Mutating a minibinder against a UspA family protein

The target is a nucleotide-binding universal stress protein of the UspA family, from Bacillaceae.

Target sequence: MIVVPIDGSNHSLNALEYAVKAAESFREKILLVNVQQVKDRNFYIDSPKMKPSDKVLEKEGETALQKAVDFLESKVEYDTKIRIGVPSIEIANEARDQNASAIIMGSRGNGPVVSQILGSVSYGVLHLSSCPVTIVPGRE

Starting binder sequence: GEEELRARLLEIGLEMAKELTPSEFRQFAAAYKEKAEERGASREDRITIEILEFLEREIERAEQ

This is the structural model for those sequences.
């Protein structure tokens, strides 16, 4: 099983495109994983005052996965999973729980492309994972 | 060089601080330290831990 984290971004969809080729070649399933954070709505950034319900988080996760599910259609066998928590921790934990053969994910930049090629989630997954991790760079 | 590595790791840590709540940031820092201990912390791990601890202190100061 190949774990593919999906956050709805084009970076994650580019990584999924590569993962389909790998899954076909190795005859493996894809597990699409979205992680929902319990985000605070407070002005001071870290205040757990307003927590969305699990139903809301699951619906947001389904929405984030929609483009990936549409892309996959029947190209490969796949499942979906929505987790709640810190993205890098939850991705690494899901891959461990599934005894995944690999995690395939996109890189993510913040600011100028020259200054940051590897995002916080991909950095965390690389250092927390117990299985091979493939980082698929963004196009352009 | 080490200056370039430290700068890049700081950029990643600052991105985490923007994306994570303070509680979530502390969870990540704890998980990172635990994993680094399991594998034997490298030089990069030590620098990353220093940056995570620095950012944890800055986040705590901002909460007050």
């Amino acid at each position: 099983m190949i774990v593919v984290p999906i956050d709805g971004s084009n970076h994650s969809l580019n990584a999924l495109e590569y993962a389909v080729k790998a899954a076909e070649s190795f005859r493996e399933k894809i597990l699409l994983v979205n992680v929902q954070q319990v985000k605070d709505r407070n002005f001071y950034i870290d205040s757990p005052k307003m927590k969305p319900s699990d139903k809301v988080l699951e619906k947001e996760g389904e929405t984030a996965l929609q483009k990936a599910v549409d892309f996959l259609e029947s190209k490969v066998e796949y499942d979906t999973k929505i987790r709640i928590g810190v993205p890098s921790i939850e991705i690494a934990n899901e891959a461990r729980d599934q005894n995944a053969s690999a995690i395939i994910m996109g890189s993510r930049g913040n600011g100028p492309v020259v200054s940051q090629i590897l995002g916080s989630v991909s950095y965390g997954v690389l250092h927390l994972s117990s299985c091979p991790v493939t980082i698929v760079p963004g196009r352009e | 060089g080490e200056e370039e590595l430290r700068a890049r790791l700081l950029e990643i840590g600052l991105e985490m601080a923007k994306e994570l709540t303070p509680s979530e940031f502390r969870q990540f820092a704890a998980a990172y330290k635990e994993k680094a201990e399991e594998r034997g912390a490298s030089r990069e791990d030590r620098i990353t831990i220093e940056i995570l601890e620095f950012l944890e202190r800055e986040i705590e100061r901002a909460e007050q």

All structures and outcomes here are computed, not measured, so any predicted effect on binding may be mistaken.

The first variant puts aspartate in place of the binder's Glu19, and the modelled interface improves. This first-helix residue keeps its hydrogen bonds to the target's Ser120 and, through the backbone, Gln37, while the binder's Tyr32 loses its packing against the target's Tyr123. A shorter side chain has less freedom to lose on binding, but the contacts themselves do not explain the gain. This variant becomes the template, the best design so far, on which further mutations are made and judged.

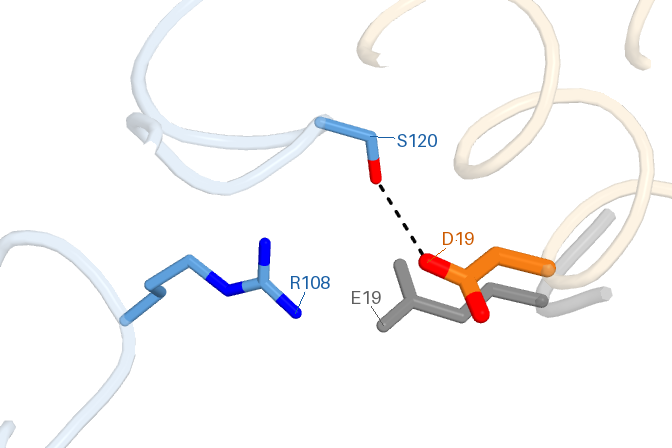
Aspartate in place of Glu19 with the target's Arg108 and Ser120, showing the old side chain in gray, the new one in orange and target residues in blue. Dashes in these pictures mark polar contacts in a single prediction; a bond that most other predictions lack is treated as absent in the text.

With methionine in place of Glu15, leucine in place of Asp19 and valine in place of Thr21, the binder ranks far lower. In the template, Glu15 rests on the target's Ser120, Asp19 hydrogen-bonds to Ser120 and Gln37, and Thr21, in the following loop, lies against the target's Lys39. The variant cannot be placed reliably on the target. Three hydrophobic replacements may suit this polar patch poorly, though none can be singled out.

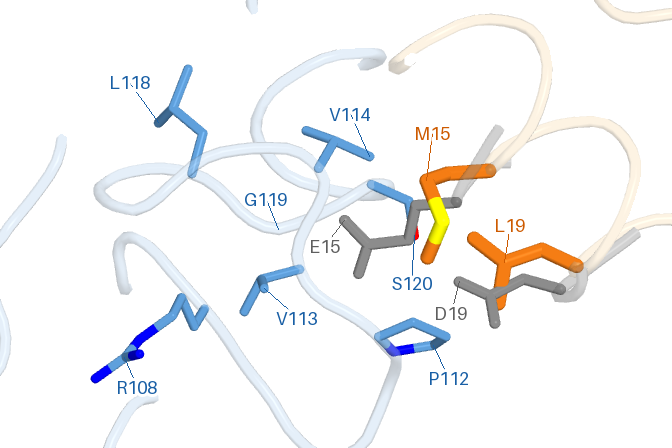
Leucine in place of Asp19 and methionine in place of Glu15, with target residues including Arg108, Val113 and Ser120.

Arginine in place of Glu11, glutamine in place of Glu24 and glutamate in place of Gln27 are together predicted to be beneficial. Position 11, previously without a steady contact, now grazes the target's Gln116. In the second helix, Gln24 keeps the hydrogen bond to the target's Gln37 and the packing on Val86, and adds packing on Gln37 and a hydrogen bond to the backbone of Val38. Position 27 shifts from the target's Val86 to Ile89. An amide can donate hydrogen bonds where a carboxylate only accepts them, which may help at 24, but the credit belongs to the set. All three mutations enter the template.

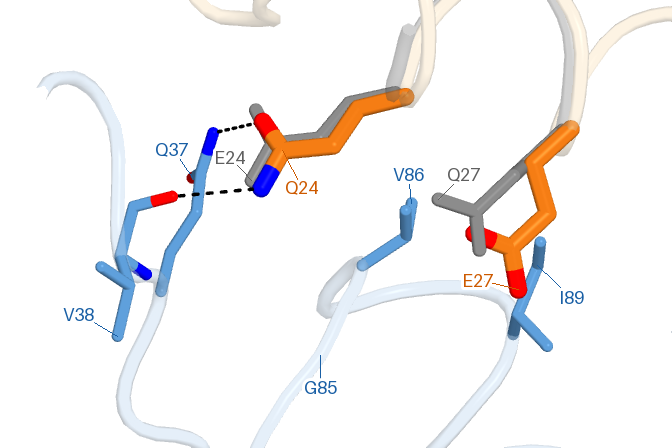
Glutamine in place of Glu24 and glutamate in place of Gln27, with the target's Gln37, Val38, Val86 and Ile89.

Methionine in place of Thr48, in the binder's third helix, is favored by the calculation. Threonine packs against the target's Tyr123 and hydrogen-bonds to it, whereas methionine only brushes the ring. The binder's Glu27 also comes near the target's similarly charged Glu90. These contacts do not account for the improvement, although methionine's greater preference for helices might contribute. Met48 is carried forward.

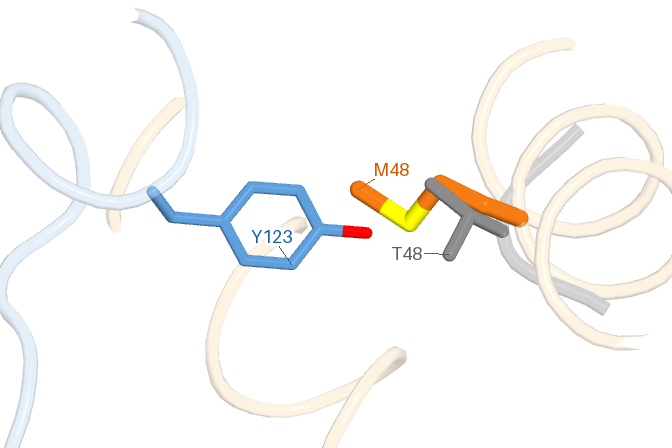
Methionine in place of Thr48, with the target's Tyr123.

The next variant has proline in place of Phe28, phenylalanine in place of Tyr32 and tyrosine in place of Glu44, and is strongly disfavored, with no dependable binding position. In the template, Phe28 lies on the target's Gly124 and Leu128, Tyr32 packs on Tyr123 and His127, and both Tyr32 and Glu44 hydrogen-bond to Tyr123. Proline is a natural suspect because it removes a ring and tends to disrupt a helix, but this variant does not isolate it.

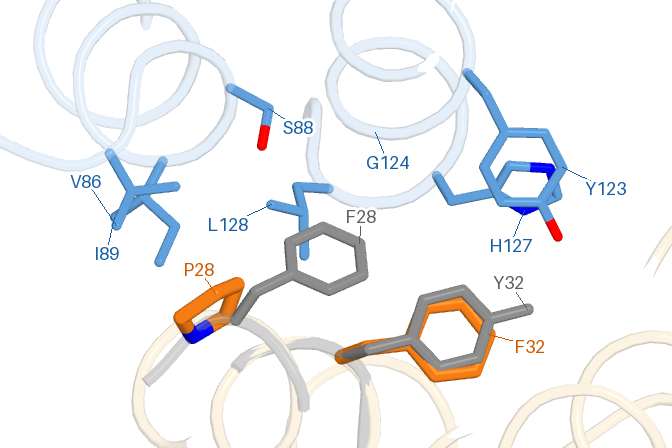
Phenylalanine in place of Tyr32 and proline in place of Phe28, overlaid on the template's pose, with target residues including Tyr123, Gly124, His127 and Leu128.

Histidine in place of Phe28, on its own, is predicted to be highly deleterious. The packing on the target's Gly124 and Leu128 gives way to a hydrogen bond with Ser88. Because glycine has no side chain, it leaves a shallow hollow on the target helix that a phenyl ring can cover. The smaller, polar ring probably fills it poorly, and the new bond does not compensate.

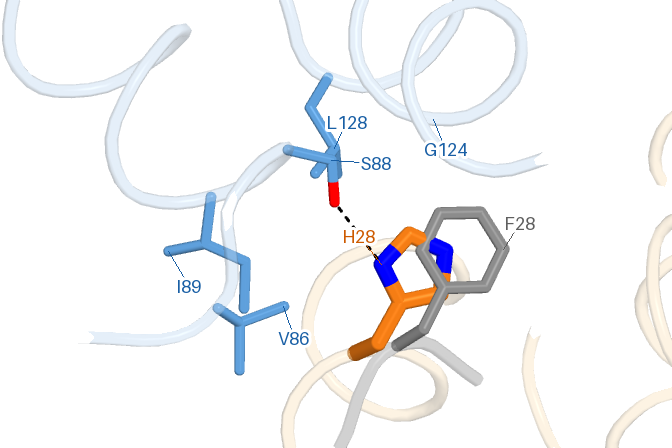
Histidine in place of Phe28, with the target's Val86, Ser88, Ile89, Gly124 and Leu128.

Combining alanine in place of Met16, glutamate in place of Asp19 and phenylalanine in place of Arg43 leaves the ranking about the same. Ala16 hardly reaches the target's Ser120, position 19 keeps its backbone hydrogen bond to Gln37, and position 43 has no steady contact either way. The binder's Ile12 and Glu15 gain contacts around the target's Gly119 and Ser120, perhaps offsetting the smaller side chain, while Phe28 loses touch with Leu128. The template is retained.

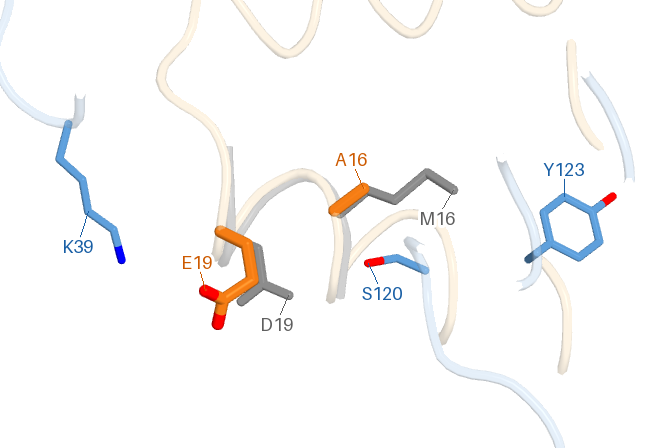
Glutamate in place of Asp19 and alanine in place of Met16, with the target's Lys39, Ser120 and Tyr123.

When methionine stands in place of Phe28, the modelled interface deteriorates sharply. Methionine still meets the target's Leu128 and reaches Ile89, but no longer covers Gly124. Taken with the histidine result, this suggests that neither a nonpolar chain nor just any ring is enough, and that the site needs the broad, flat, nonpolar face of phenylalanine.

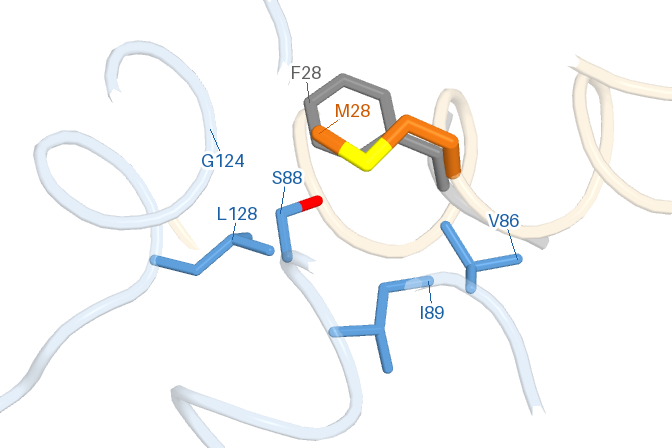
Methionine in place of Phe28, with the target's Val86, Ser88, Ile89, Gly124 and Leu128.

Lysine in place of Arg11, histidine in place of Lys35 and lysine in place of Arg39 are jointly predicted to be neutral. Position 11 loses its contact with the target's Gln116. His35 keeps the packing on Leu128 and trades a hydrogen bond with Ser130 for packing on His127 and a bond to its backbone. Arg39 bonds to that backbone in the template, while lysine only skims the residue. His35 may be taking over this role at the end of the target helix. None of the three is kept.

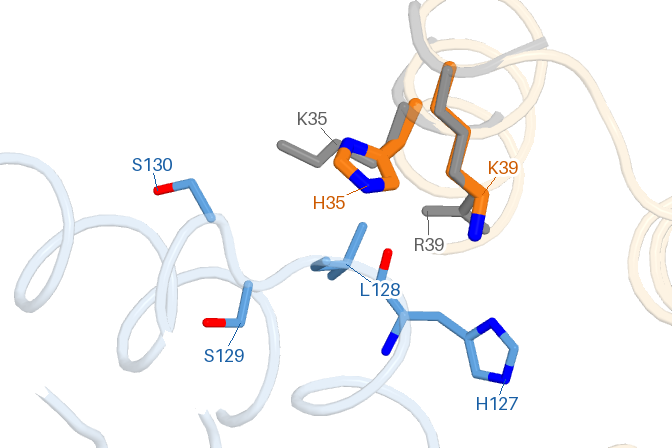
Histidine in place of Lys35 and lysine in place of Arg39, with the target's His127, Leu128, Ser129 and Ser130.

Glutamine in place of Glu15 makes no appreciable difference to the ranking. Contact with the target's Ser120 becomes marginal, while the binder's Asp19 regains a hydrogen bond to that serine, which the template now lacks. The negative charge at 15 appears dispensable, but removing it earns nothing, so glutamate stays.

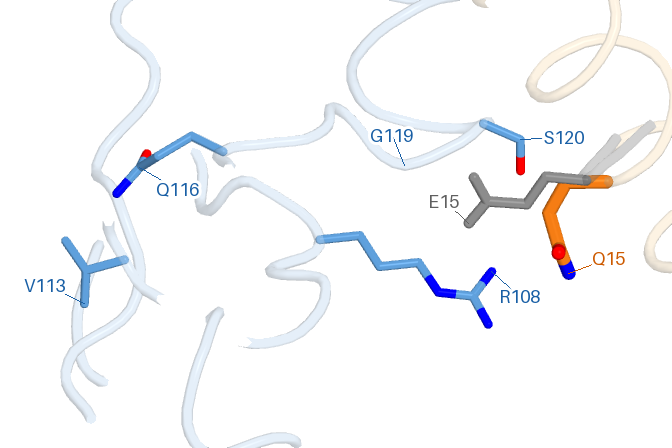
Glutamine in place of Glu15, with the target's Arg108, Val113, Gln116, Gly119 and Ser120.

A variant with lysine in place of Arg11, glutamate in place of Lys35 and tryptophan in place of Arg39 ranks much worse. Lys11 still rests on the target's Gln116. Glu35 packs on His127 and Leu128 but loses the hydrogen bond to Ser130, and Trp39 makes no lasting contact, giving up the bond to the His127 backbone. Since Lys11 also occurs in a neutral variant, the other two mutations are the likelier cause. Exposed carbonyls at the end of a helix favor hydrogen-bond donors and positive charge, so an acid probably suits this spot badly, though its effect cannot be separated from the tryptophan's.

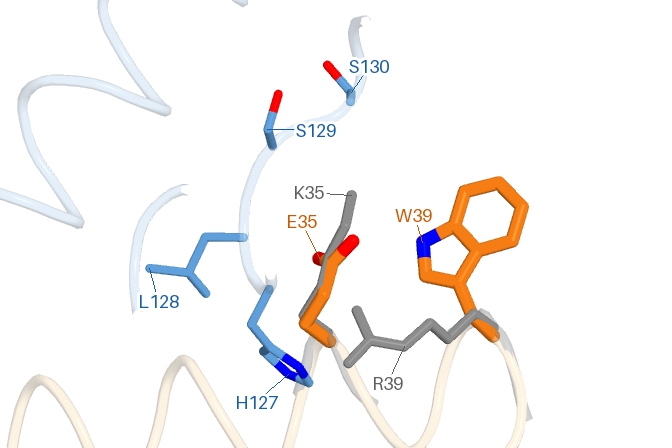
Glutamate in place of Lys35 and tryptophan in place of Arg39, with the target's His127, Leu128, Ser129 and Ser130.

Phenylalanine in place of Tyr32, now alone, is neither favored nor disfavored. The ring still packs on the target's Tyr123 and His127, and a backbone hydrogen bond to His127 appears. The bonds to Tyr123 from both position 32 and the binder's Glu44 vanish, so the hydroxyl seems to add little. This also points away from Phe32 as the main problem in the proline-containing variant.

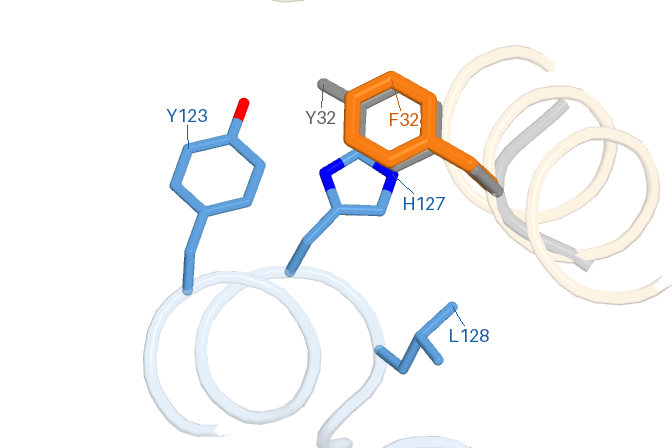
Phenylalanine in place of Tyr32, with the target's Tyr123, His127 and Leu128.

The calculation is indifferent to aspartate in place of Glu15. The shorter side chain loses its packing on the target's Ser120 and finds no steady replacement. As with glutamine, this contact appears to contribute little.

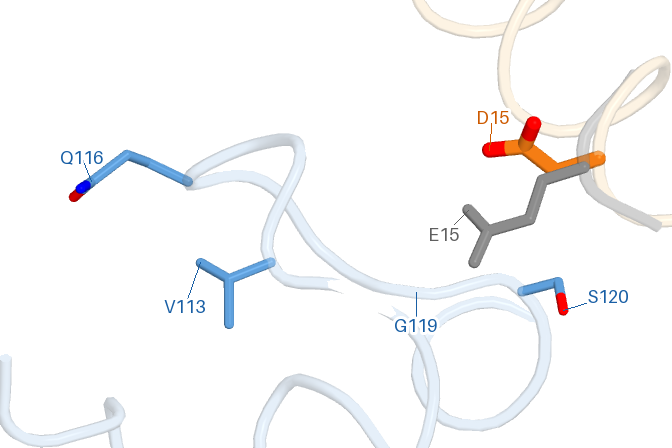
Aspartate in place of Glu15, with the target's Val113, Gln116, Gly119 and Ser120.

Alanine in place of Glu44 is predicted to be neutral. This third-helix position loses its hydrogen bond to the target's Tyr123 and has no other steady partner. Such a bond may be worth little when water can satisfy the same groups.

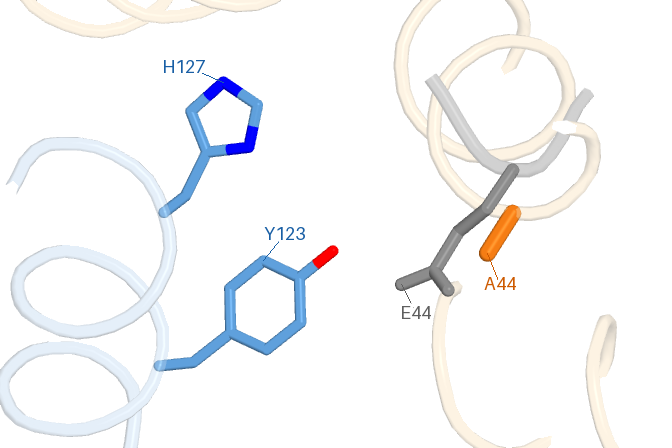
Alanine in place of Glu44, with the target's Tyr123 and His127.

With glutamate in place of Asp19 as the only mutation, the binder ranks level with the template. The backbone hydrogen bond to the target's Gln37 persists, joined by another to Lys39 and a bond to Ser120. This reverses the first mutation at no clear cost, so aspartate's earlier advantage may depend on the surrounding sequence. Asp19 stays.

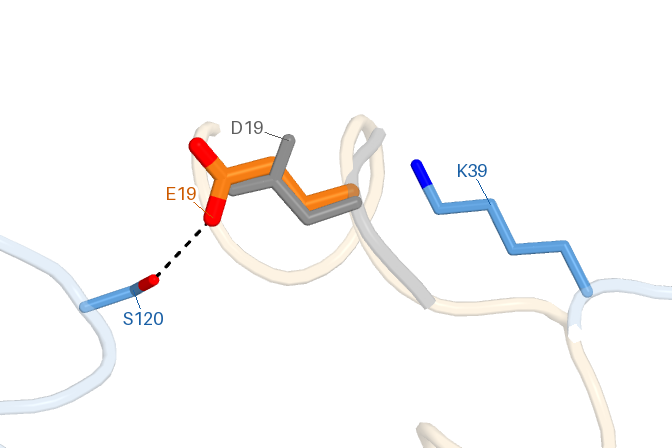
Glutamate in place of Asp19, with the target's Lys39 and Ser120.

Histidine in place of Tyr32 leaves the modelled interface about as good as before. It packs on the target's His127 but loses contact with Tyr123, and the binder's Glu44 also loses its bond to that tyrosine. All three rings tried at 32 meet His127, which may be the contact that matters. Tyrosine remains in the template.

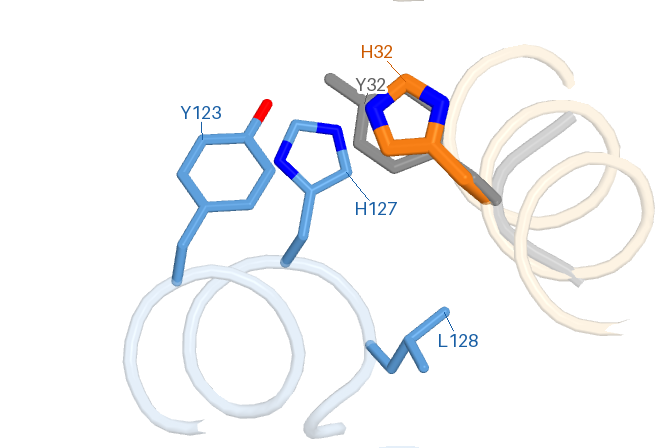
Histidine in place of Tyr32, with the target's Tyr123, His127 and Leu128.

Tryptophan in place of Leu9, in the binder's first helix, is heavily disfavored. Both side chains pack on the target's Tyr123, but with tryptophan the binder's Tyr32 loses its hold on that residue and Glu15 leaves Ser120. Asp19 gains a salt bridge with the target's Lys39 and a contact with Pro112. Similar losses are tolerated in other variants, so the likelier explanation is that the bulky ring shifts how the whole binder sits.

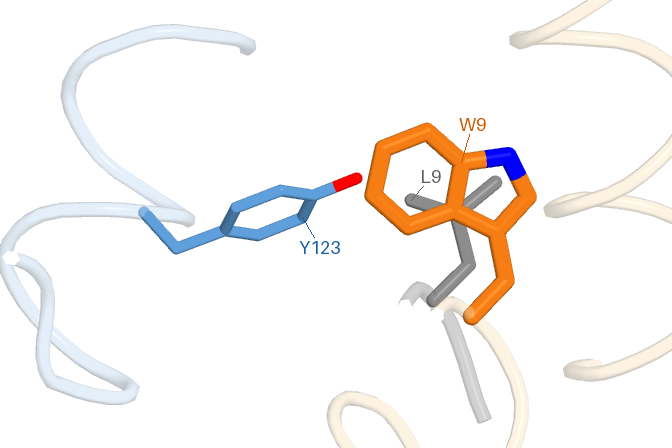
Tryptophan in place of Leu9, with the target's Tyr123.

Valine in place of Leu20, lysine in place of Glu27 and phenylalanine in place of Glu44 together rank far lower, and the model settles on no clear arrangement of the complex. In the template, Leu20 in the loop packs on the target's Val86, Glu27 lies on Ile89 near Glu90, and Glu44 bonds to Tyr123. Lysine might be expected to complement Glu90, but no net benefit emerges. Alanine shows that the bond from 44 is expendable, leaving the shorter side chain at 20, the charge reversal and the new ring as possible causes.

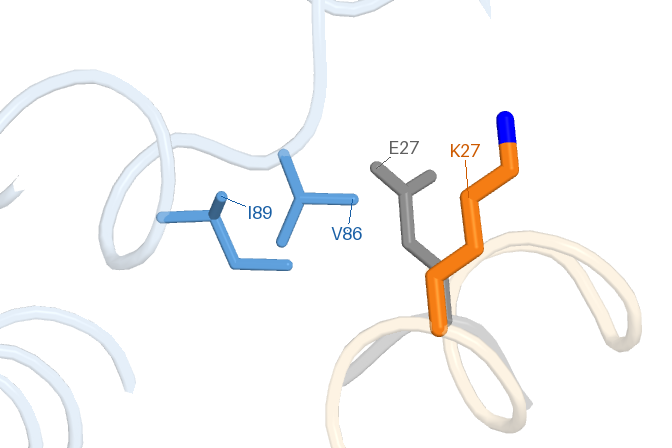
Lysine in place of Glu27, with the target's Val86 and Ile89.

The best design overall is the template carrying Arg11, Asp19, Gln24, Glu27 and Met48. It ranks far higher than the starting binder, and its interface is predicted with confidence.

Final binder sequence: GEEELRARLLRIGLEMAKDLTPSQFREFAAAYKEKAEERGASREDRIMIEILEFLEREIERAEQ

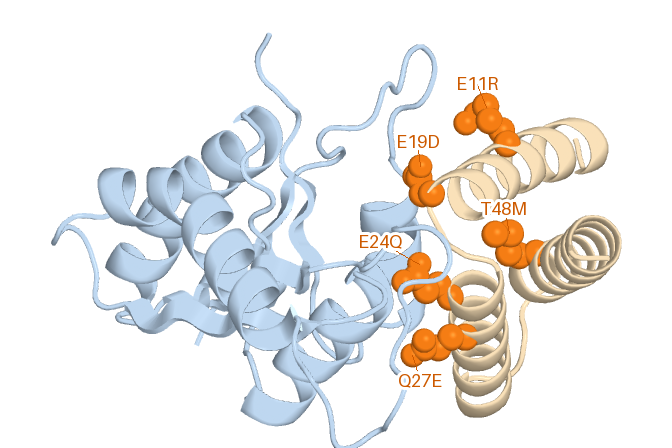
The whole final complex, with the target in pale blue, the binder in pale orange and the side chains that differ from the start as orange spheres.

The predictions favor a binder that covers the target helix running from Ser120 to Leu128 with well-fitted nonpolar side chains. The clearest preference is for phenylalanine at binder position 28, over the target's Gly124 and Leu128, where histidine and methionine are both costly. Leucine at 9 suits the target's Tyr123 far better than tryptophan does, and Ile12 packs on the same ring. At 32, tyrosine, phenylalanine and histidine all serve against the target's His127. Binder residues Leu20 and Ala31 add packing on the target's Val86 and Ile89, though neither is tested alone.

Around this core, the calculations favor polar partners: an acid at binder position 19 and glutamine at 24 by the target's Gln37 loop, the latter supported only in combination with Arg11 and Glu27, and donors such as lysine, arginine or histidine at 35 and 39 near the target's His127 backbone. Methionine is preferred to threonine at 48 despite little contact, while 15 tolerates other polar residues and 44 tolerates alanine. The changes to avoid are replacing Phe28, crowding position 9 and, on the evidence of combined mutations only, making 15, 19 and 21 all hydrophobic, pairing an acid at 35 with tryptophan at 39, or combining valine at 20, lysine at 27 and phenylalanine at 44.